Substitutions in an antibody Fv against a Microviridae nonstructural protein

An arginine on a strand of the target, a nonstructural protein from Microviridae sp., offered its backbone to one antibody loop while lying against another. Around it were a phenylalanine-rich patch and several acidic residues.

Target sequence: MRLEIFSVFDIALGAFGRPMFLNSVGQAMRSFSDEVNRKSDDNNMYRHPEDFALFHCGTWVDDDGSFEVFDRPQRLTNAVDVLVKEN

Starting Fv: VH: QVQLVQSGGEVKKPGASVKVSCKASGYTFTYSDYSWVRQAPGQGLEWMGWINPNSGLTNYEQKFQGRVTMTTDTSTGTAYMELRSLTSDDTAVYYCARDEEEDYLSPTVRAMAVWGQGTTVTVSS VL: DIQLTQSPDSLAVSLGERATINCKSSQSLLSPSVGVNFLAWYQQKPGQPPKLLIYWASTRASGVPDRFSGSGSGTDFTLTISSLQAEDVAVYYCQQGFLSPRTFGGGTKVDIK

Structure prediction before any mutation:
Amino acid sequence: MRLEIFSVFDIALGAFGRPMFLNSVGQAMRSFSDEVNRKSDDNNMYRHPEDFALFHCGTWVDDDGSFEVFDRPQRLTNAVDVLVKEN
Amino acid sequence: QVQLVQSGGEVKKPGASVKVSCKASGYTFTYSDYSWVRQAPGQGLEWMGWINPNSGLTNYEQKFQGRVTMTTDTSTGTAYMELRSLTSDDTAVYYCARDEEEDYLSPTVRAMAVWGQGTTVTVSS
Amino acid sequence: DIQLTQSPDSLAVSLGERATINCKSSQSLLSPSVGVNFLAWYQQKPGQPPKLLIYWASTRASGVPDRFSGSGSGTDFTLTISSLQAEDVAVYYCQQGFLSPRTFGGGTKVDIK
């Protein structure tokens, strides 16, 4: 089994959030998009989407417990680009 | 150095499709988003959409939704834009562009620093 | 969508004099938490692709001469050419990257008087 490793970068804090281990890039994109679009006063990704981006960091492999990481995290999307606008 | 080289100009009839290629070199293809921008003769710049080569995520301007497909081939470092159901209103120069590459830990620039030379598409009967 | 309105539509300026181009956004382009405005300026000469001049409203792109400067915040932005040169004859565009879709201003043509 291989799990893909993702993290959300918060530009205002200058930090990556806790890593998420998910089955696919598609699963990560859906989860990120759902959270960006969750309307709440305490959801900074909805309120300030210009500050957040989703990154793919690498893969965890259960066969030998190894981490296969990229030379640098690869941006998958900015939050502004998955925000669903309501008019 | 860092450059985007587009496919050559094309003359099309109404109802046809066009697919423009954009070959990137001199940098890591997957580090940037790629935008497509067109410019009709004597007119301003019109943003069509973009694609992220890592996720395959696309975002199209509403007027092109349903007629445009943007893709990438990471093995060759090439971005593609296909526009279908062409009309004379689609006569334009089509540019590909890469976002300004800053430190990925800085605020994204969300501006296009590297541009292809443009591809002229002429739609006439 | 965010609309950008440029003024003037065209401008004639004597060599060596100041050229000023305005861009007004239908909504704020400022991220208060990061402190940047997602506004860029481009120069386009006839037969050429656009060239990025300014990003984040006031940061000069690499290789851009010092006579080009950007200012403003929120909804009102200005591109200034402090001493117009012959090679600065072009159309200038503002562009916002605050929200998707990205949008351009209508352009400002700068000519020598």

The structures and binding effects described here, however plausible, were computed and never measured. Binder residues carry HC (heavy chain) or LC (light chain), and residues without either label belong to the target. Numbering runs sequentially along each chain.

Step 1 made HC Y31E in CDR-H1, where the tyrosine rested against Arg72. All told, the variant was predicted to bind more weakly than its parent, the starting Fv. It could not be placed reliably on the target. Glutamate can pair with arginine, but here the charge apparently did not make up for the lost ring.

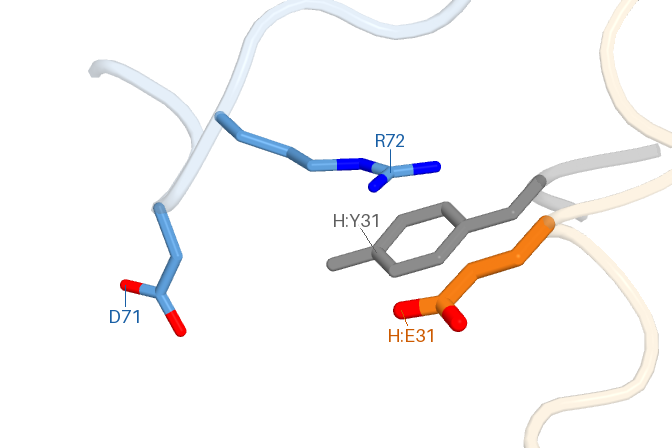
HC Y31E beside Asp71 and Arg72, with the old side chain gray, the new one orange and target residues blue. Throughout, dashed lines are the polar contacts of just the one model drawn; some don't hold up in repeat predictions, and the text doesn't count them.

Step 2 made HC S106D in CDR-H3, where the serine only grazed Ile11. For this variant, the computed strength of binding stayed about the same, and the parent was kept. The aspartate brushed Ile11 and Arg75, while HC Tyr104 and LC Val34 lost some packing. The position was probably too peripheral for the charge to matter.

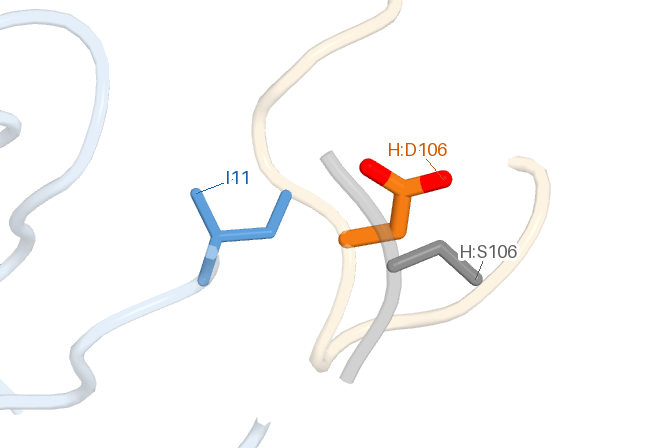
HC S106D beside Ile11.

Step 3 combined HC Y31D/N52V. The tyrosine lay on Arg72, and the CDR-H2 asparagine touched Leu76 and hydrogen-bonded to the backbone of Arg75 and Leu76. Carrying both substitutions, the binder was predicted to bind far worse than the parent. No dependable pose emerged. A valine side chain cannot form those hydrogen bonds, though the missing tyrosine may also have contributed.

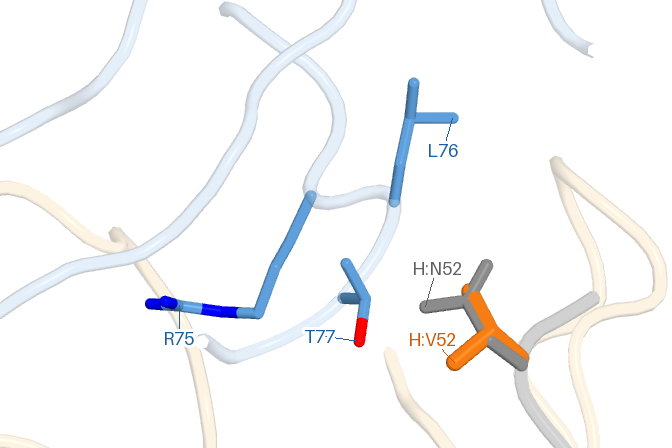
HC N52V laid onto the parent's pose, with Arg75, Leu76 and Thr77.

Step 4 combined HC T108P/LC S31H. The CDR-H3 threonine leaned on Arg75, and the CDR-L1 serine touched Glu50 and hydrogen-bonded to Asp51. Given this pair, the model expected improved binding, and the variant became the parent. The histidine lay against Glu50 and bonded to its backbone, while the proline just reached Ile11. HC Tyr104 gained Phe9 and LC Ser33 gained Ala12, but HC Leu105 and HC Pro107 lost hydrophobic contacts. Either a stiffer CDR-H3 or a better fit at Glu50 could have been responsible.

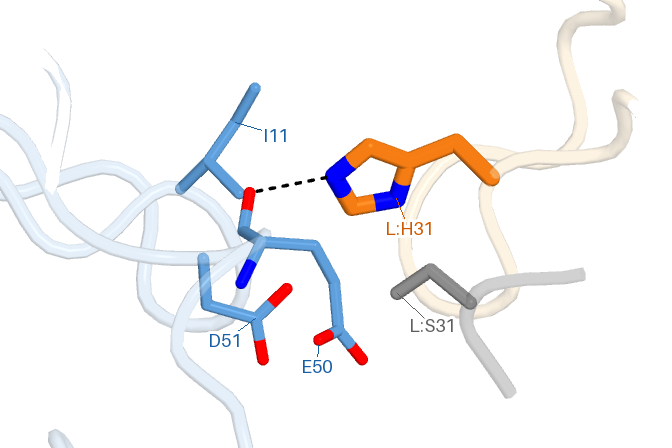
LC S31H with Ile11, Glu50 and Asp51.

Step 5 made HC W50F in CDR-H2, where the tryptophan sat against Asp81. All told, the variant bound more strongly in the model and was carried forward as the parent. Phenylalanine kept that contact. HC Glu101 gained a salt bridge to Arg72, HC Asn59 bonded to the Asp81 backbone, and HC Tyr104 left Phe9 while its backbone bonded to Arg75. The smaller ring may have let neighboring loops settle closer.

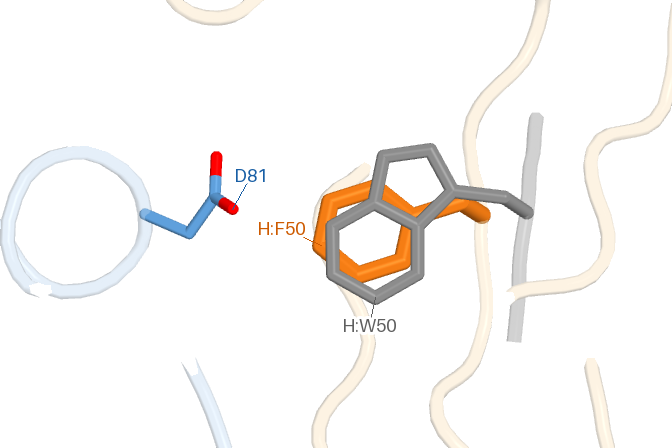
HC W50F beside Asp81.

Step 6 combined HC Y31F/L57I. The tyrosine contacted Arg72, and the CDR-H2 leucine spanned Met29 and Val82. For this variant, predicted binding strength shrank sharply. Phenylalanine still met Arg72, but isoleucine reached only Met29. Branching nearer the backbone may have fitted poorly, although the hydroxyl was removed at the same time.

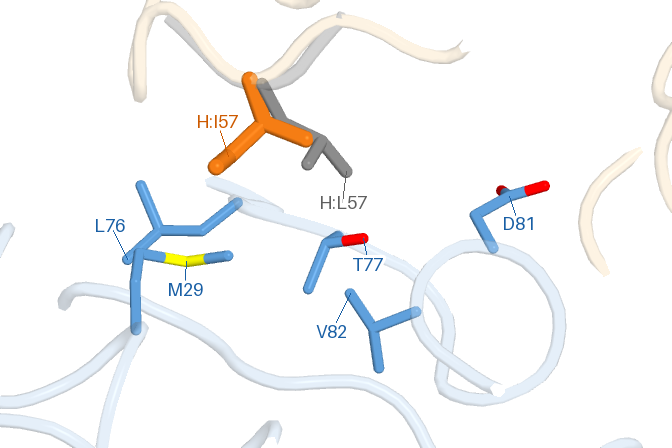
HC L57I with Met29, Leu76 and Val82.

Step 7 combined HC T30A/N54M, at residues that hydrogen-bonded to Gln74 and the Arg75 backbone, respectively. Carrying these, the binder was modelled as binding worse than the parent. Alanine made no lasting contact, and methionine lay on Leu76. CDR-H3 picked up contacts with Arg75 and Asn78, but HC Tyr31 and HC Asn52 lost some of theirs. Extra packing seemingly could not replace the hydrogen bonds along this strand.

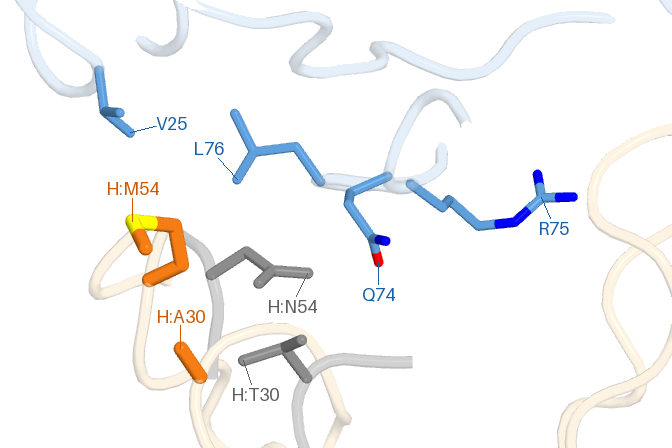
HC T30A/N54M with Gln74, Arg75 and Leu76.

Step 8 combined HC P108D/LC P32S. The first proline skimmed Asn78, and the second rested on Glu50. Given these substitutions, the model expected diminished binding. Aspartate met Arg75 and hydrogen-bonded to Asn78, whereas serine hardly reached Glu50. Removing the prolines may have loosened the loops enough to outweigh the new contacts.

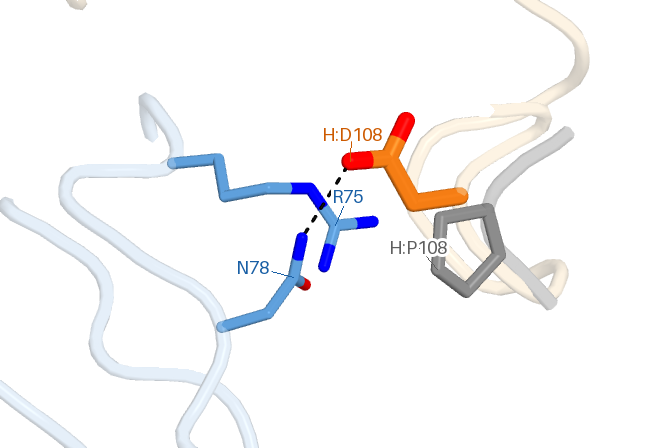
HC P108D with Arg75 and Asn78.

Step 9 combined HC L57V/LC F98L. The leucine touched Met29 and Val82, and the CDR-L3 phenylalanine grazed Val80. All told, the variant was predicted to bind far more weakly. Valine held only Met29, the new LC leucine brushed Glu50 and Val80, and LC His31 gained a bond to Asp51. Losing Val82 echoed step 6 and suggested that the reach of HC Leu57 mattered, though neither step isolated it.

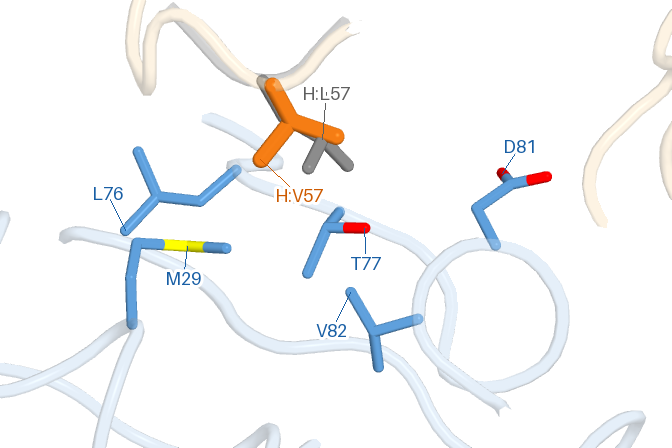
HC L57V with Met29, Leu76 and Val82.

Step 10 made HC N54R, replacing an asparagine bonded to the Arg75 backbone. For this variant, computed binding strength fell. Arginine lay along Gln74 and Leu76 without that bond, while HC Tyr31 came off Arg72 and HC Asn52 stopped packing against Leu76. As with methionine, a long side chain appeared to disturb a fit suited to a short amide.

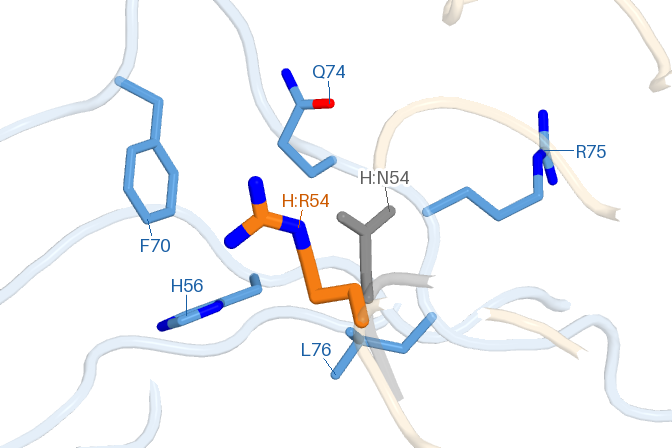
HC N54R with Gln74, Arg75 and Leu76.

Step 11 combined HC Y31F/LC L99I, at residues touching Arg72 and Val80, respectively. Carrying the pair, the binder was predicted to bind worse than the parent. The ring stayed on Arg72, but isoleucine had no consistent partner. The cost could have come from losing Val80, the tyrosine hydroxyl, or both.

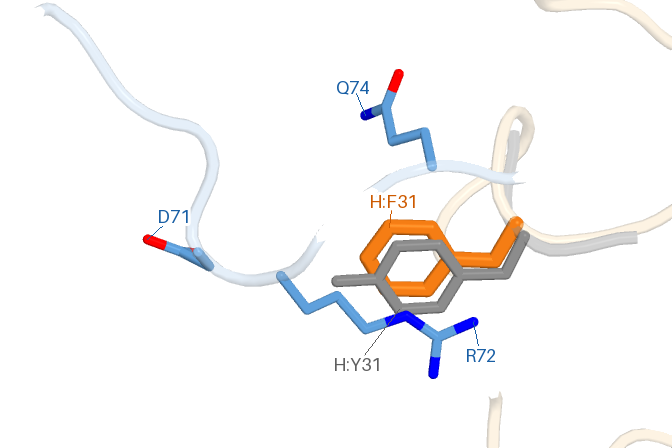
HC Y31F with Asp71, Arg72 and Gln74.

Step 12 combined HC L105W/LC H31K. In this parent the leucine again lay on Phe9 and Phe16, and the histidine touched Glu50 and Asp51 and bonded to the Glu50 backbone. Given both substitutions, the model expected greatly diminished binding. Tryptophan only skimmed Phe9 and Ile11, and lysine touched Glu50 without a hydrogen bond or salt bridge. HC Tyr104 traded Arg72 and Arg75 for Phe9, and LC Pro32 left Glu50. Shape probably mattered more than added bulk or complementary charge.

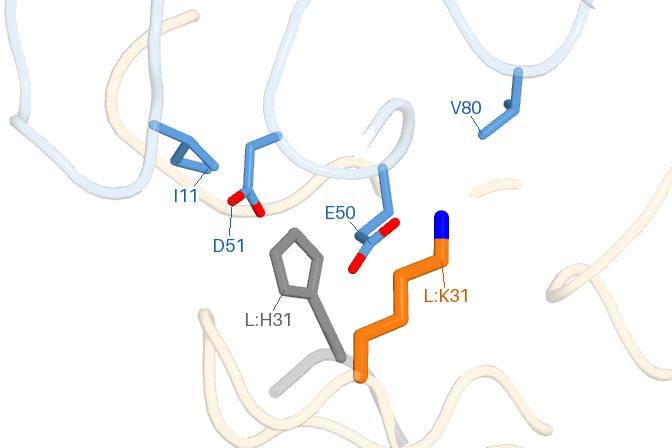
LC H31K with Ile11, Glu50 and Asp51.

Step 13 combined HC Y31F/L105G. The tyrosine met Arg72, and the leucine covered Phe9 and Phe16. All told, the variant bound more weakly in the model. Phenylalanine retained Arg72, while glycine made no stable contact. HC Tyr104 again shifted from the arginines to Phe9, and HC Glu102 gained a salt bridge to Arg75. The leucine may have helped position its neighbor, but it was never substituted alone.

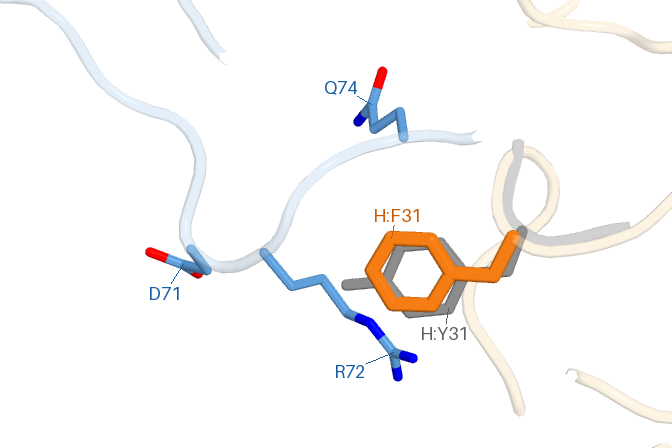
HC Y31F beside Asp71, Arg72 and Gln74.

Step 14 combined HC F50Y/S55Y. The phenylalanine sat on Asp81, and the serine touched Met29 and Leu76 and bonded to the Leu76 backbone. For this variant, predicted binding strength dropped steeply. HC Tyr50 hydrogen-bonded to Asp81, and HC Tyr55 reached Val25 and bonded to His56 and Gln74. However, the serine's bond was gone, as was that from HC Asn54 to Arg75. The added bulk likely pushed CDR-H2 out of alignment with the strand.

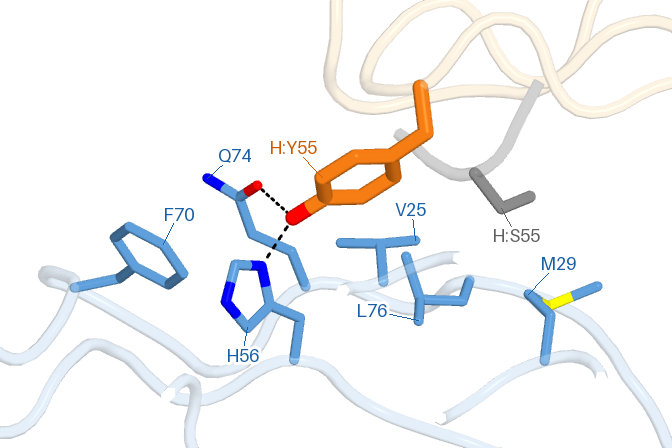
HC S55Y with Val25, Met29, His56, Gln74 and Leu76.

Step 15 made HC Y104W. The tyrosine nestled among Phe16, Phe55, Arg72 and Pro73, with its backbone bonded to Arg75. Carrying tryptophan, the binder was predicted to bind worse than the parent. The larger ring kept that packing and added Phe9, but the backbone bond disappeared and HC Leu105 lost Phe16. The indole probably displaced the loop.

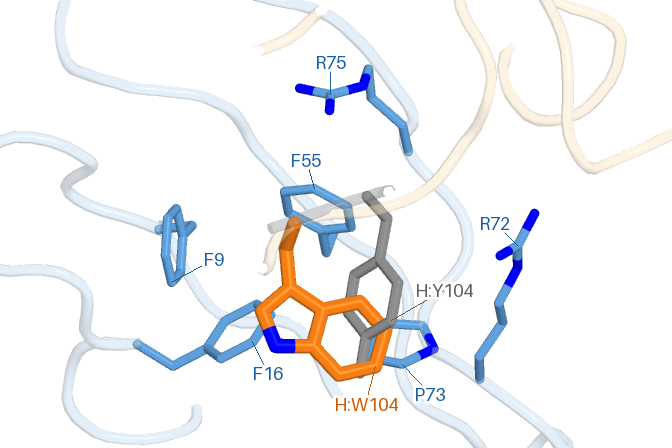
HC Y104W with Phe9, Phe16, Phe55, Arg72, Pro73 and Arg75.

The best design came from step 5 and carried HC W50F/HC T108P/LC S31H. It was predicted to bind far better than the start, with moderate confidence in its modelled interface.

Final Fv: VH: QVQLVQSGGEVKKPGASVKVSCKASGYTFTYSDYSWVRQAPGQGLEWMGFINPNSGLTNYEQKFQGRVTMTTDTSTGTAYMELRSLTSDDTAVYYCARDEEEDYLSPPVRAMAVWGQGTTVTVSS VL: DIQLTQSPDSLAVSLGERATINCKSSQSLLHPSVGVNFLAWYQQKPGQPPKLLIYWASTRASGVPDRFSGSGSGTDFTLTISSLQAEDVAVYYCQQGFLSPRTFGGGTKVDIK

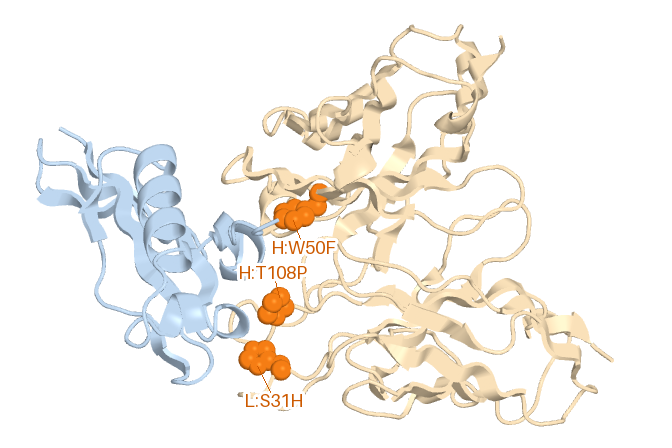
The whole final complex, with the target pale blue, the binder pale orange and side chains that differ from the start as orange spheres.

The predictions favored short polar side chains along the target strand from Gln74 to Leu76, supplied by HC Thr30, HC Asn52, HC Asn54 and HC Ser55. They favored HC Tyr104 and HC Leu105 on the phenylalanine patch, HC Tyr31 and HC Glu101 at Arg72, and phenylalanine over tryptophan at HC position 50, against Asp81. Paired substitutions gave less direct support for HC Leu57 across Met29 and Val82, LC Leu99 on Val80, LC His31 and LC Pro32 at Glu50, and HC Pro108. The predictions argued against acids at HC position 31, long or bulky residues beside the strand, larger rings in the aromatic patch, and beta-branched replacements for the contacting leucines. New contacts generally did not improve predicted binding when they cost hydrogen bonds to Arg75 or Leu76.